Scientist: The target is a CopC domain-containing protein from Paludibacterium. How can an antibody complement a site that mixes exposed hydrophobic side chains with histidines and both kinds of charge?

Target sequence: MPRVPLRQLFGAILLLIAHQTVWAHAHPATMVPAANAAVAAPHEVQMRFTEQLEPALSSIEVSDAQGKKVAGSPSAVDSAAPDTMRRPLPTLATGRYTVKWVAVAKDGHRTHGSYTFNVQ

Starting antibody Fv: VH: EVQLLQSGAELVRPGALVKLSCKASGFTDDNYEIHWVKQRPEQGLEWFGWILRRTLKTIYDPKFQGKASITADTSSNTAYLQLSSLTSEDTAVYYCAGLSVYDDSTFYWGQGTSVTVSS VL: DVLMTQTPLSLPVSLGDQASISCRSSQSLLDINGIDLLEWYLQKPGQSPKLLIYKASNRASGVPDRFSGSGSGTDFTLKISRVEAEDLGVYYCFQTITIFLTFGGGTKLEIK

Co-folded model of the target and the binder:
Amino acid sequence: MPRVPLRQLFGAILLLIAHQTVWAHAHPATMVPAANAAVAAPHEVQMRFTEQLEPALSSIEVSDAQGKKVAGSPSAVDSAAPDTMRRPLPTLATGRYTVKWVAVAKDGHRTHGSYTFNVQ
Amino acid sequence: EVQLLQSGAELVRPGALVKLSCKASGFTDDNYEIHWVKQRPEQGLEWFGWILRRTLKTIYDPKFQGKASITADTSSNTAYLQLSSLTSEDTAVYYCAGLSVYDDSTFYWGQGTSVTVSS
Amino acid sequence: DVLMTQTPLSLPVSLGDQASISCRSSQSLLDINGIDLLEWYLQKPGQSPKLLIYKASNRASGVPDRFSGSGSGTDFTLKISRVEAEDLGVYYCFQTITIFLTFGGGTKLEIK
Repeated sequence: MPRVPLRQLFGAILLLIAHQTVWAHAHPATMVPAANAAVAAPHEVQMRFTEQLEPALSSIEVSDAQGKKVAGSPSAVDSAAPDTMRRPLPTLATGRYTVKWVAVAKDGHRTHGSYTFNVQ
Repeated sequence: EVQLLQSGAELVRPGALVKLSCKASGFTDDNYEIHWVKQRPEQGLEWFGWILRRTLKTIYDPKFQGKASITADTSSNTAYLQLSSLTSEDTAVYYCAGLSVYDDSTFYWGQGTSVTVSS
Repeated sequence: DVLMTQTPLSLPVSLGDQASISCRSSQSLLDINGIDLLEWYLQKPGQSPKLLIYKASNRASGVPDRFSGSGSGTDFTLKISRVEAEDLGVYYCFQTITIFLTFGGGTKLEIK
């Protein structure tokens, strides 16, 4: 194959395909507990995203109403469901909690956000 | 406050190897990134890779794979940049820059390390 | 990679002039929250880069209000309303929308 013309065409096709995948940002699709929900003390925060996540770069952190980080094991992407991230929780007191999250899609887009829930 | 302190200037011969350091202090946890940026004399800034301290995951610009190796020592909060098979093209100032991933922060910059590759 | 193109490459000015620098990206820098992940830096001779503007339009702490950033998506502008001697140096735009970060090529602001 002519190295220059076909390689340039193949590179342009790959760039266009990669460009399309770059537009696919990871968005929260479901959250358990849901944003602004009032719930009994949950044992974890679960988030499912619209894209598969890079496990080493994606994470969830939870803080109480005073901004103190909730103790416990770090979050992990579920290996059986790589669009889903879980953060185990200790027994939570009644109050408002803030979830902060970072999601890196497999195509390299990084997104982040936060939401709250209340424990009754 | 966050501070990044980089190792001193290096004068090295072509074909050699150099290892630069970037000591971080003032981050509140290990969820931070150390990025590396190259600037050749009279040239622009060129990002080429980073490491996440919590997981030690590294990301490289493909153009720098094989040239640069980024590592970290979690016990000393120090990131390292190793450059191999040095040529005159590697003569540059190398900056490290730190970023906290959750805090919607901006980069904290080191003072830069000058590397001169001279025969 | 997200390509970042700055114009002009060199911008000669007189002190007190208004200056305007353009940055274009090959992809949108808008995140899912509608925030443009675009930063502006000034690098003075012999110094590390210093942040001026983040999220396209927010001035960093200690940056004078004569600096303003505008634009969205793929087209961004940095303006300096009255250039002072301390403003001379090289300006870079910088994107953080992906894990493969890129700088623009730089714009040198210099005296005529």

Colleague: That is a question of both shape and polarity. Every structure and binding change here is computed, not measured. Numbering runs sequentially along each chain, and residues without a heavy-chain or light-chain label are the target's. Each round is compared with the parent, the best design so far.

Scientist: Is light-chain I97→R a stronger or weaker binder than the parent?

Colleague: Weaker, by prediction. This CDR-L3 position keeps its backbone hydrogen bond to R110, and arginine adds hydrogen bonds and packing around H25 and H109. However, light-chain T98 loses contact with H109. The longer side chain may unsettle the loop.

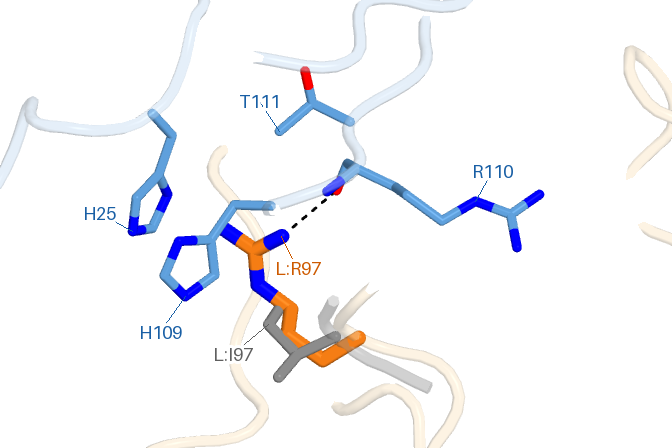
Light-chain I97→R near H25, H109 and R110, with the old side chain gray, the new one orange and target residues blue. The close-ups each come from a single predicted structure, whose polar contacts are dashed; only those that persist from model to model count as bonds in the text.

Scientist: True or false: light-chain I32→N strengthens binding.

Colleague: False; predicted binding is essentially unchanged. In CDR-L1, isoleucine rests against H25 and H27. Asparagine gives up H25 but hydrogen-bonds to H27, apparently an even trade.

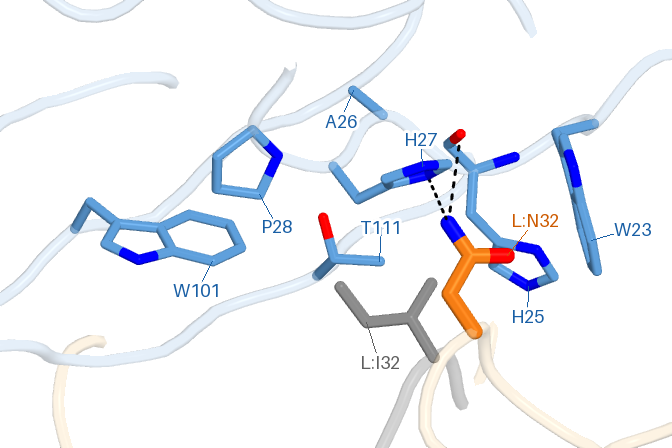
Light-chain I32→N beside H25 and H27.

Scientist: Is heavy-chain D29→N worse at binding?

Colleague: No, it is modelled as equivalent. This CDR-H1 aspartate forms a salt bridge with K69 but sits near the like-charged E61. Neutral asparagine only grazes E61, so losing both attraction and repulsion may cancel out.

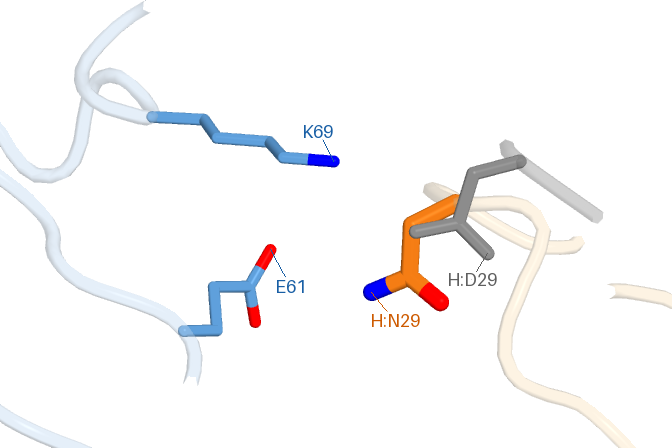
Heavy-chain D29→N with E61 and K69.

Scientist: Does light-chain I99→R make it bind better?

Colleague: No, it is predicted to bind far worse. This CDR-L3 isoleucine nestles against L57, V104 and G108, with a backbone hydrogen bond to G108. Arginine yields no reliable bound structure, plausibly because a long, charged side chain suits this hydrophobic patch poorly.

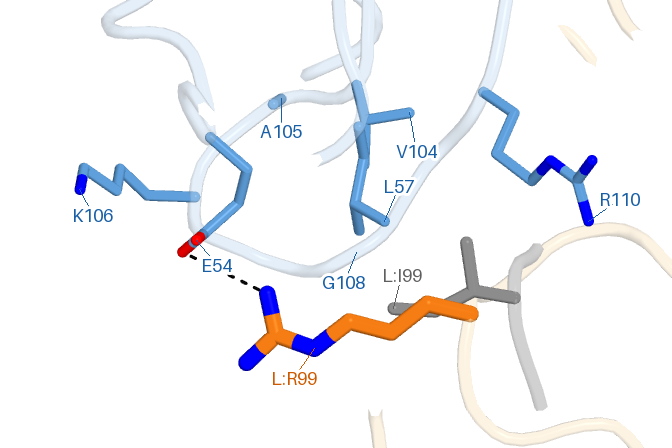
Light-chain I99→R near L57, V104 and G108.

Scientist: Will light-chain I99→L engage the target more strongly?

Colleague: No, less strongly in the prediction. Leucine keeps the same partners and backbone bond, so the contacts don't explain it. Isoleucine's branch near the backbone may simply fit better.

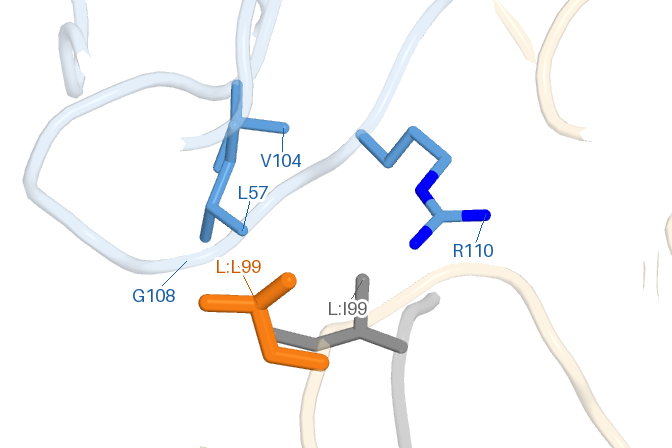
Light-chain I99→L against L57, V104 and G108.

Scientist: Up, down or flat: binding after heavy-chain F107→V?

Colleague: Flat, as computed. Neither side chain makes lasting target contact from this CDR-H3 position.

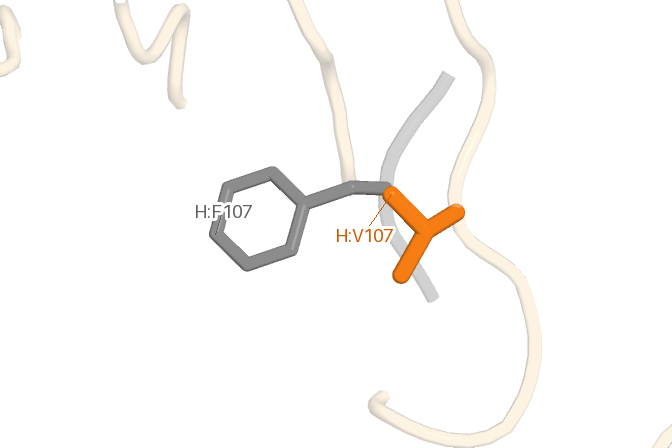
Heavy-chain F107→V, with no target residue close enough to draw.

Scientist: Is heavy-chain D29→S / light-chain I97→Y stronger or weaker?

Colleague: Predicted to be weaker. Serine loses the K69 salt bridge. Tyrosine reaches H25 and H109 but drops the backbone bond to R110, while light-chain T98 loses H109 and light-chain I99 loses V104. That suggests a disturbed CDR-L3, though neither mutation is isolated.

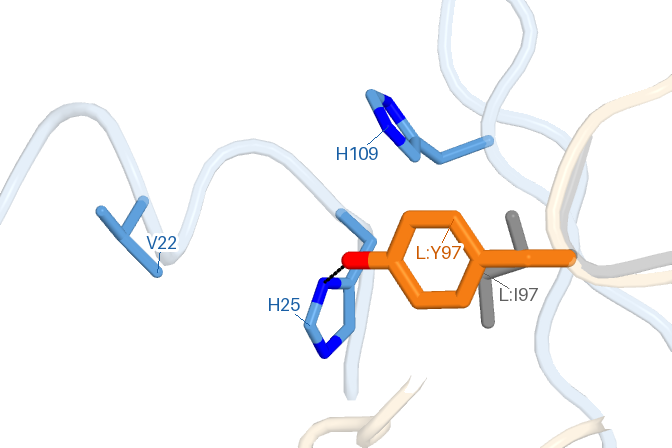
Light-chain I97→Y near H25 and H109.

Scientist: True or false: heavy-chain D29→A strengthens binding.

Colleague: False; modelled binding barely moves. Alanine has no lasting contact with E61 or K69, again suggesting that aspartate offers little net benefit.

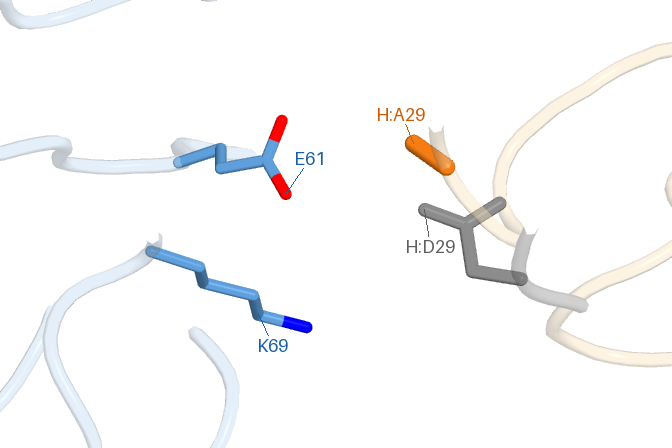
Heavy-chain D29→A with E61 and K69.

Scientist: Is light-chain I32→Q worse at binding?

Colleague: No, the prediction is equivalent. Glutamine keeps H27 and exchanges H25 for T111. This histidine-rich spot seems to tolerate polar side chains.

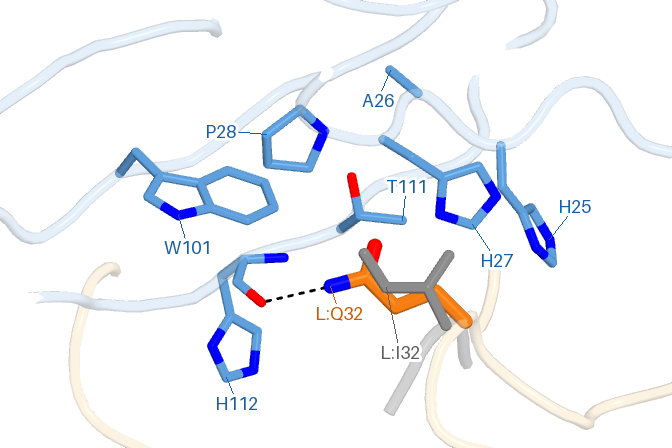
Light-chain I32→Q near H25, H27 and T111.

Scientist: Does heavy-chain Y102→F make it bind better?

Colleague: Yes, predicted binding goes up, and this becomes the parent. The CDR-H3 ring still lies across the strand residues E61, K100, W101 and V102, while the hydrogen bond to S59 disappears with the hydroxyl. That bond may not repay the cost of taking the hydroxyl out of water.

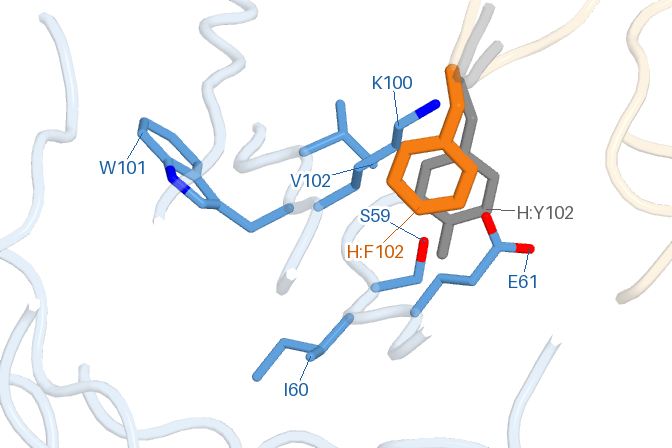
Heavy-chain Y102→F among S59, E61, K100, W101 and V102.

Scientist: Will light-chain I99→T engage the target more strongly?

Colleague: No, less strongly, the model says. Threonine preserves the packing and backbone bond with G108 but loses L57 and V104. It branches like isoleucine, yet is probably too small and polar to cover them.

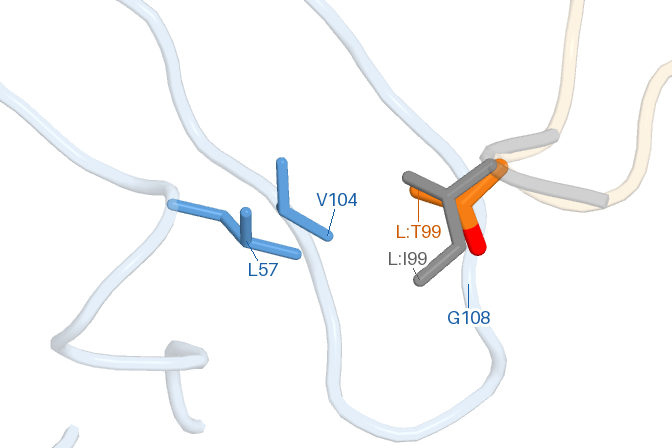
Light-chain I99→T with L57, V104 and G108.

Scientist: Up, down or flat: heavy-chain D29→Y / light-chain I32→T?

Colleague: Up, by prediction, so both mutations enter the parent. Tyrosine replaces the mixed charge interactions with packing against E61 and K69, whose aliphatic stems can support a ring. Threonine holds H25 but loses H27 and T111, and light-chain I97 gains contact with H25. The credit cannot be divided between the two mutations.

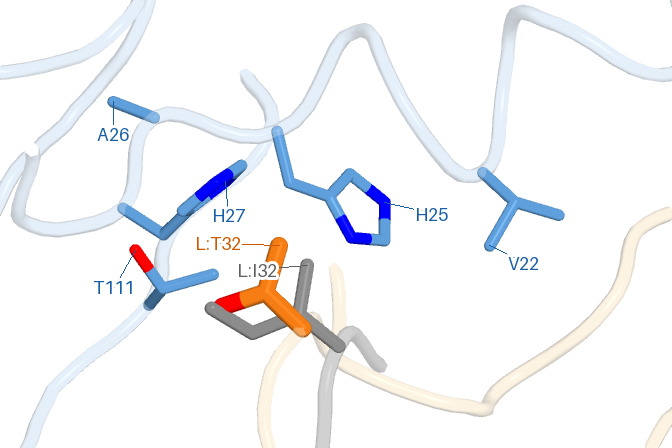
Light-chain I32→T near H25, H27 and T111.

Scientist: Is light-chain D31→N stronger or weaker?

Colleague: Neither; it is computed to be on par. This CDR-L1 aspartate only brushes H25 and T111, and asparagine just H25, so the charge seems unimportant.

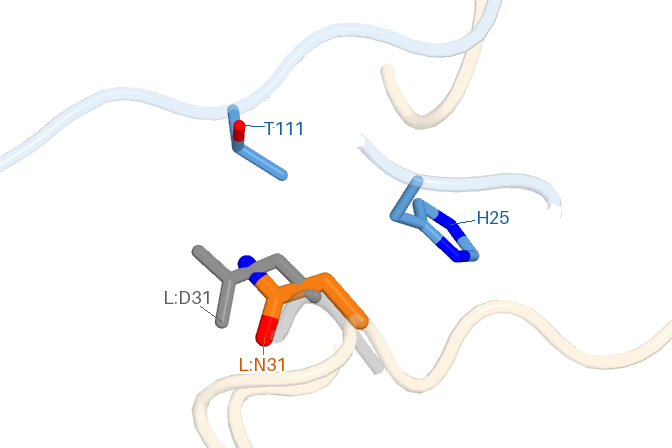
Light-chain D31→N near H25 and T111.

Scientist: True or false: heavy-chain T106→E strengthens binding.

Colleague: False; predicted binding weakens. Neither residue holds a target contact, but its CDR-H3 neighbors suffer: heavy-chain V101 loses H112, and heavy-chain F102 loses a backbone hydrogen bond to K100. Glutamate may shift the loop.

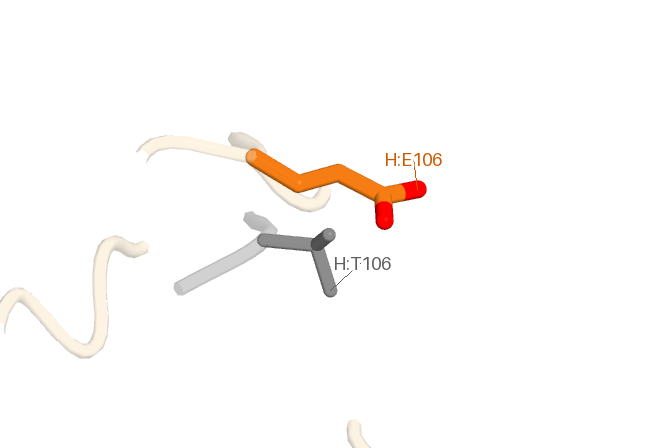
Heavy-chain T106→E, with no target residue close enough to draw.

Scientist: Is heavy-chain L52→V worse at binding?

Colleague: No, it is predicted to be better and becomes the parent. In CDR-H2, leucine presses on L57, whereas valine only skims A56 and L57. Meanwhile, heavy-chain R54 gains a salt bridge with E61 and contact with P74, and heavy-chain N31 hydrogen-bonds to E61. Less bulk may let these loops settle closer.

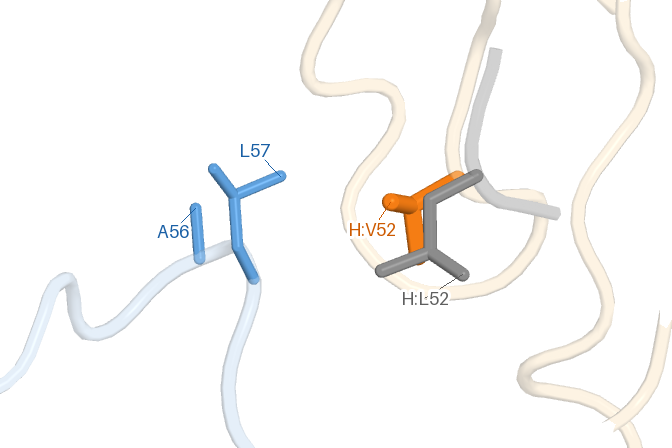
Heavy-chain L52→V beside A56 and L57.

Scientist: Does heavy-chain L99→R make it bind better?

Colleague: No, modelled binding is far worse. This CDR-H3 leucine hardly meets R110, while arginine puts a like charge beside it. Heavy-chain Y29 also loses K69, and heavy-chain N31 loses its bond to E61, so repulsion may displace the antibody.

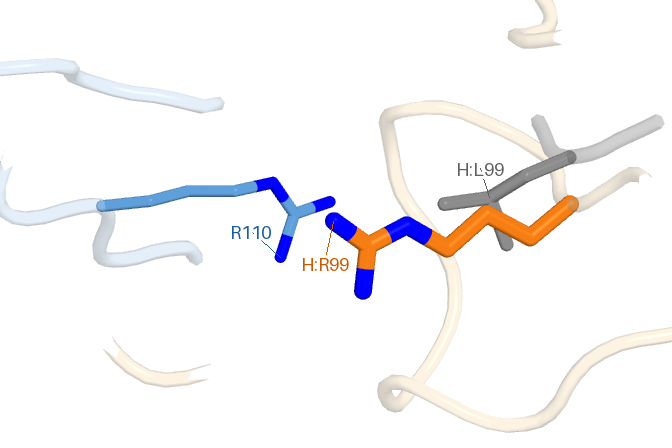
Heavy-chain L99→R near R110.

Scientist: Will heavy-chain F102→N engage the target more strongly?

Colleague: No, far less strongly, as predicted. In this parent, phenylalanine covers S59, I60, E61, K100, W101 and V102. Asparagine retains only K100, through packing and a backbone hydrogen bond. A small amide apparently cannot replace the ring's broad surface.

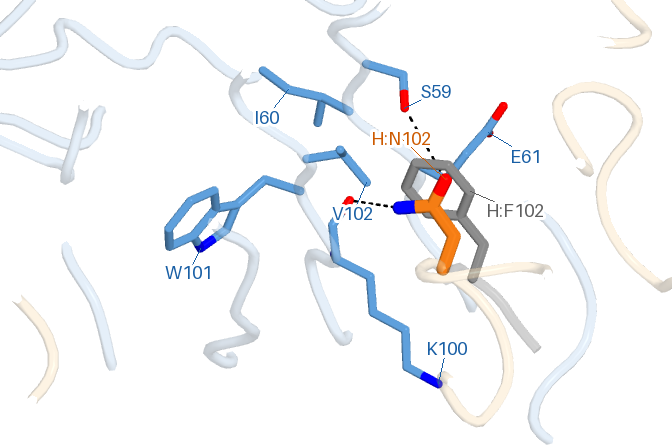
Heavy-chain F102→N with S59, I60, E61, K100, W101 and V102.

Scientist: Which design is best overall?

Colleague: The one carrying heavy-chain D29→Y / L52→V / Y102→F and light-chain I32→T. It is predicted to bind far better than the start, with a confidently modelled interface.

Final sequence: VH: EVQLLQSGAELVRPGALVKLSCKASGFTYDNYEIHWVKQRPEQGLEWFGWIVRRTLKTIYDPKFQGKASITADTSSNTAYLQLSSLTSEDTAVYYCAGLSVFDDSTFYWGQGTSVTVSS VL: DVLMTQTPLSLPVSLGDQASISCRSSQSLLDTNGIDLLEWYLQKPGQSPKLLIYKASNRASGVPDRFSGSGSGTDFTLKISRVEAEDLGVYYCFQTITIFLTFGGGTKLEIK

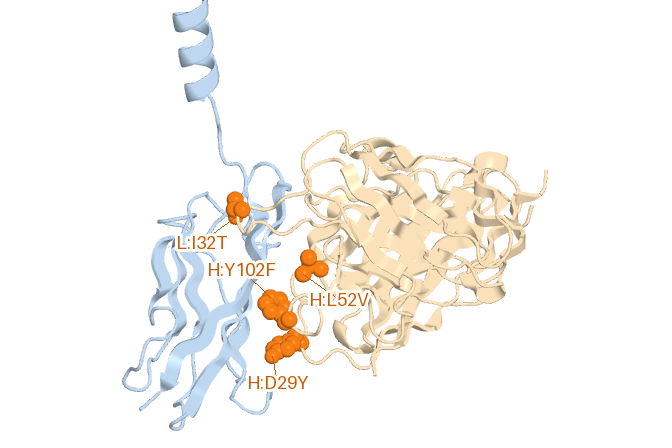
The final complex, with the target pale blue, the binder pale orange and side chains that differ from the start as orange spheres.

Scientist: What does this target want from a binder?

Colleague: The predictions favor two hydrophobic anchors: phenylalanine at heavy-chain 102 across the strands, and isoleucine at light-chain 99 against L57 and V104. They favor isoleucine at light-chain 97, with CDR-L3 bonded to the backbones of G108 and R110, and the smaller valine at heavy-chain 52. Tyrosine at heavy-chain 29 and threonine at light-chain 32 are favored as a pair, though each position tolerates other residues. The final model also pairs heavy-chain E33 with R110 and heavy-chain R54 with E61.

The predictions argue against small polar residues at either anchor, arginine or even leucine at light-chain 99, arginine at light-chain 97 or heavy-chain 99 near R110, and glutamate at heavy-chain 106.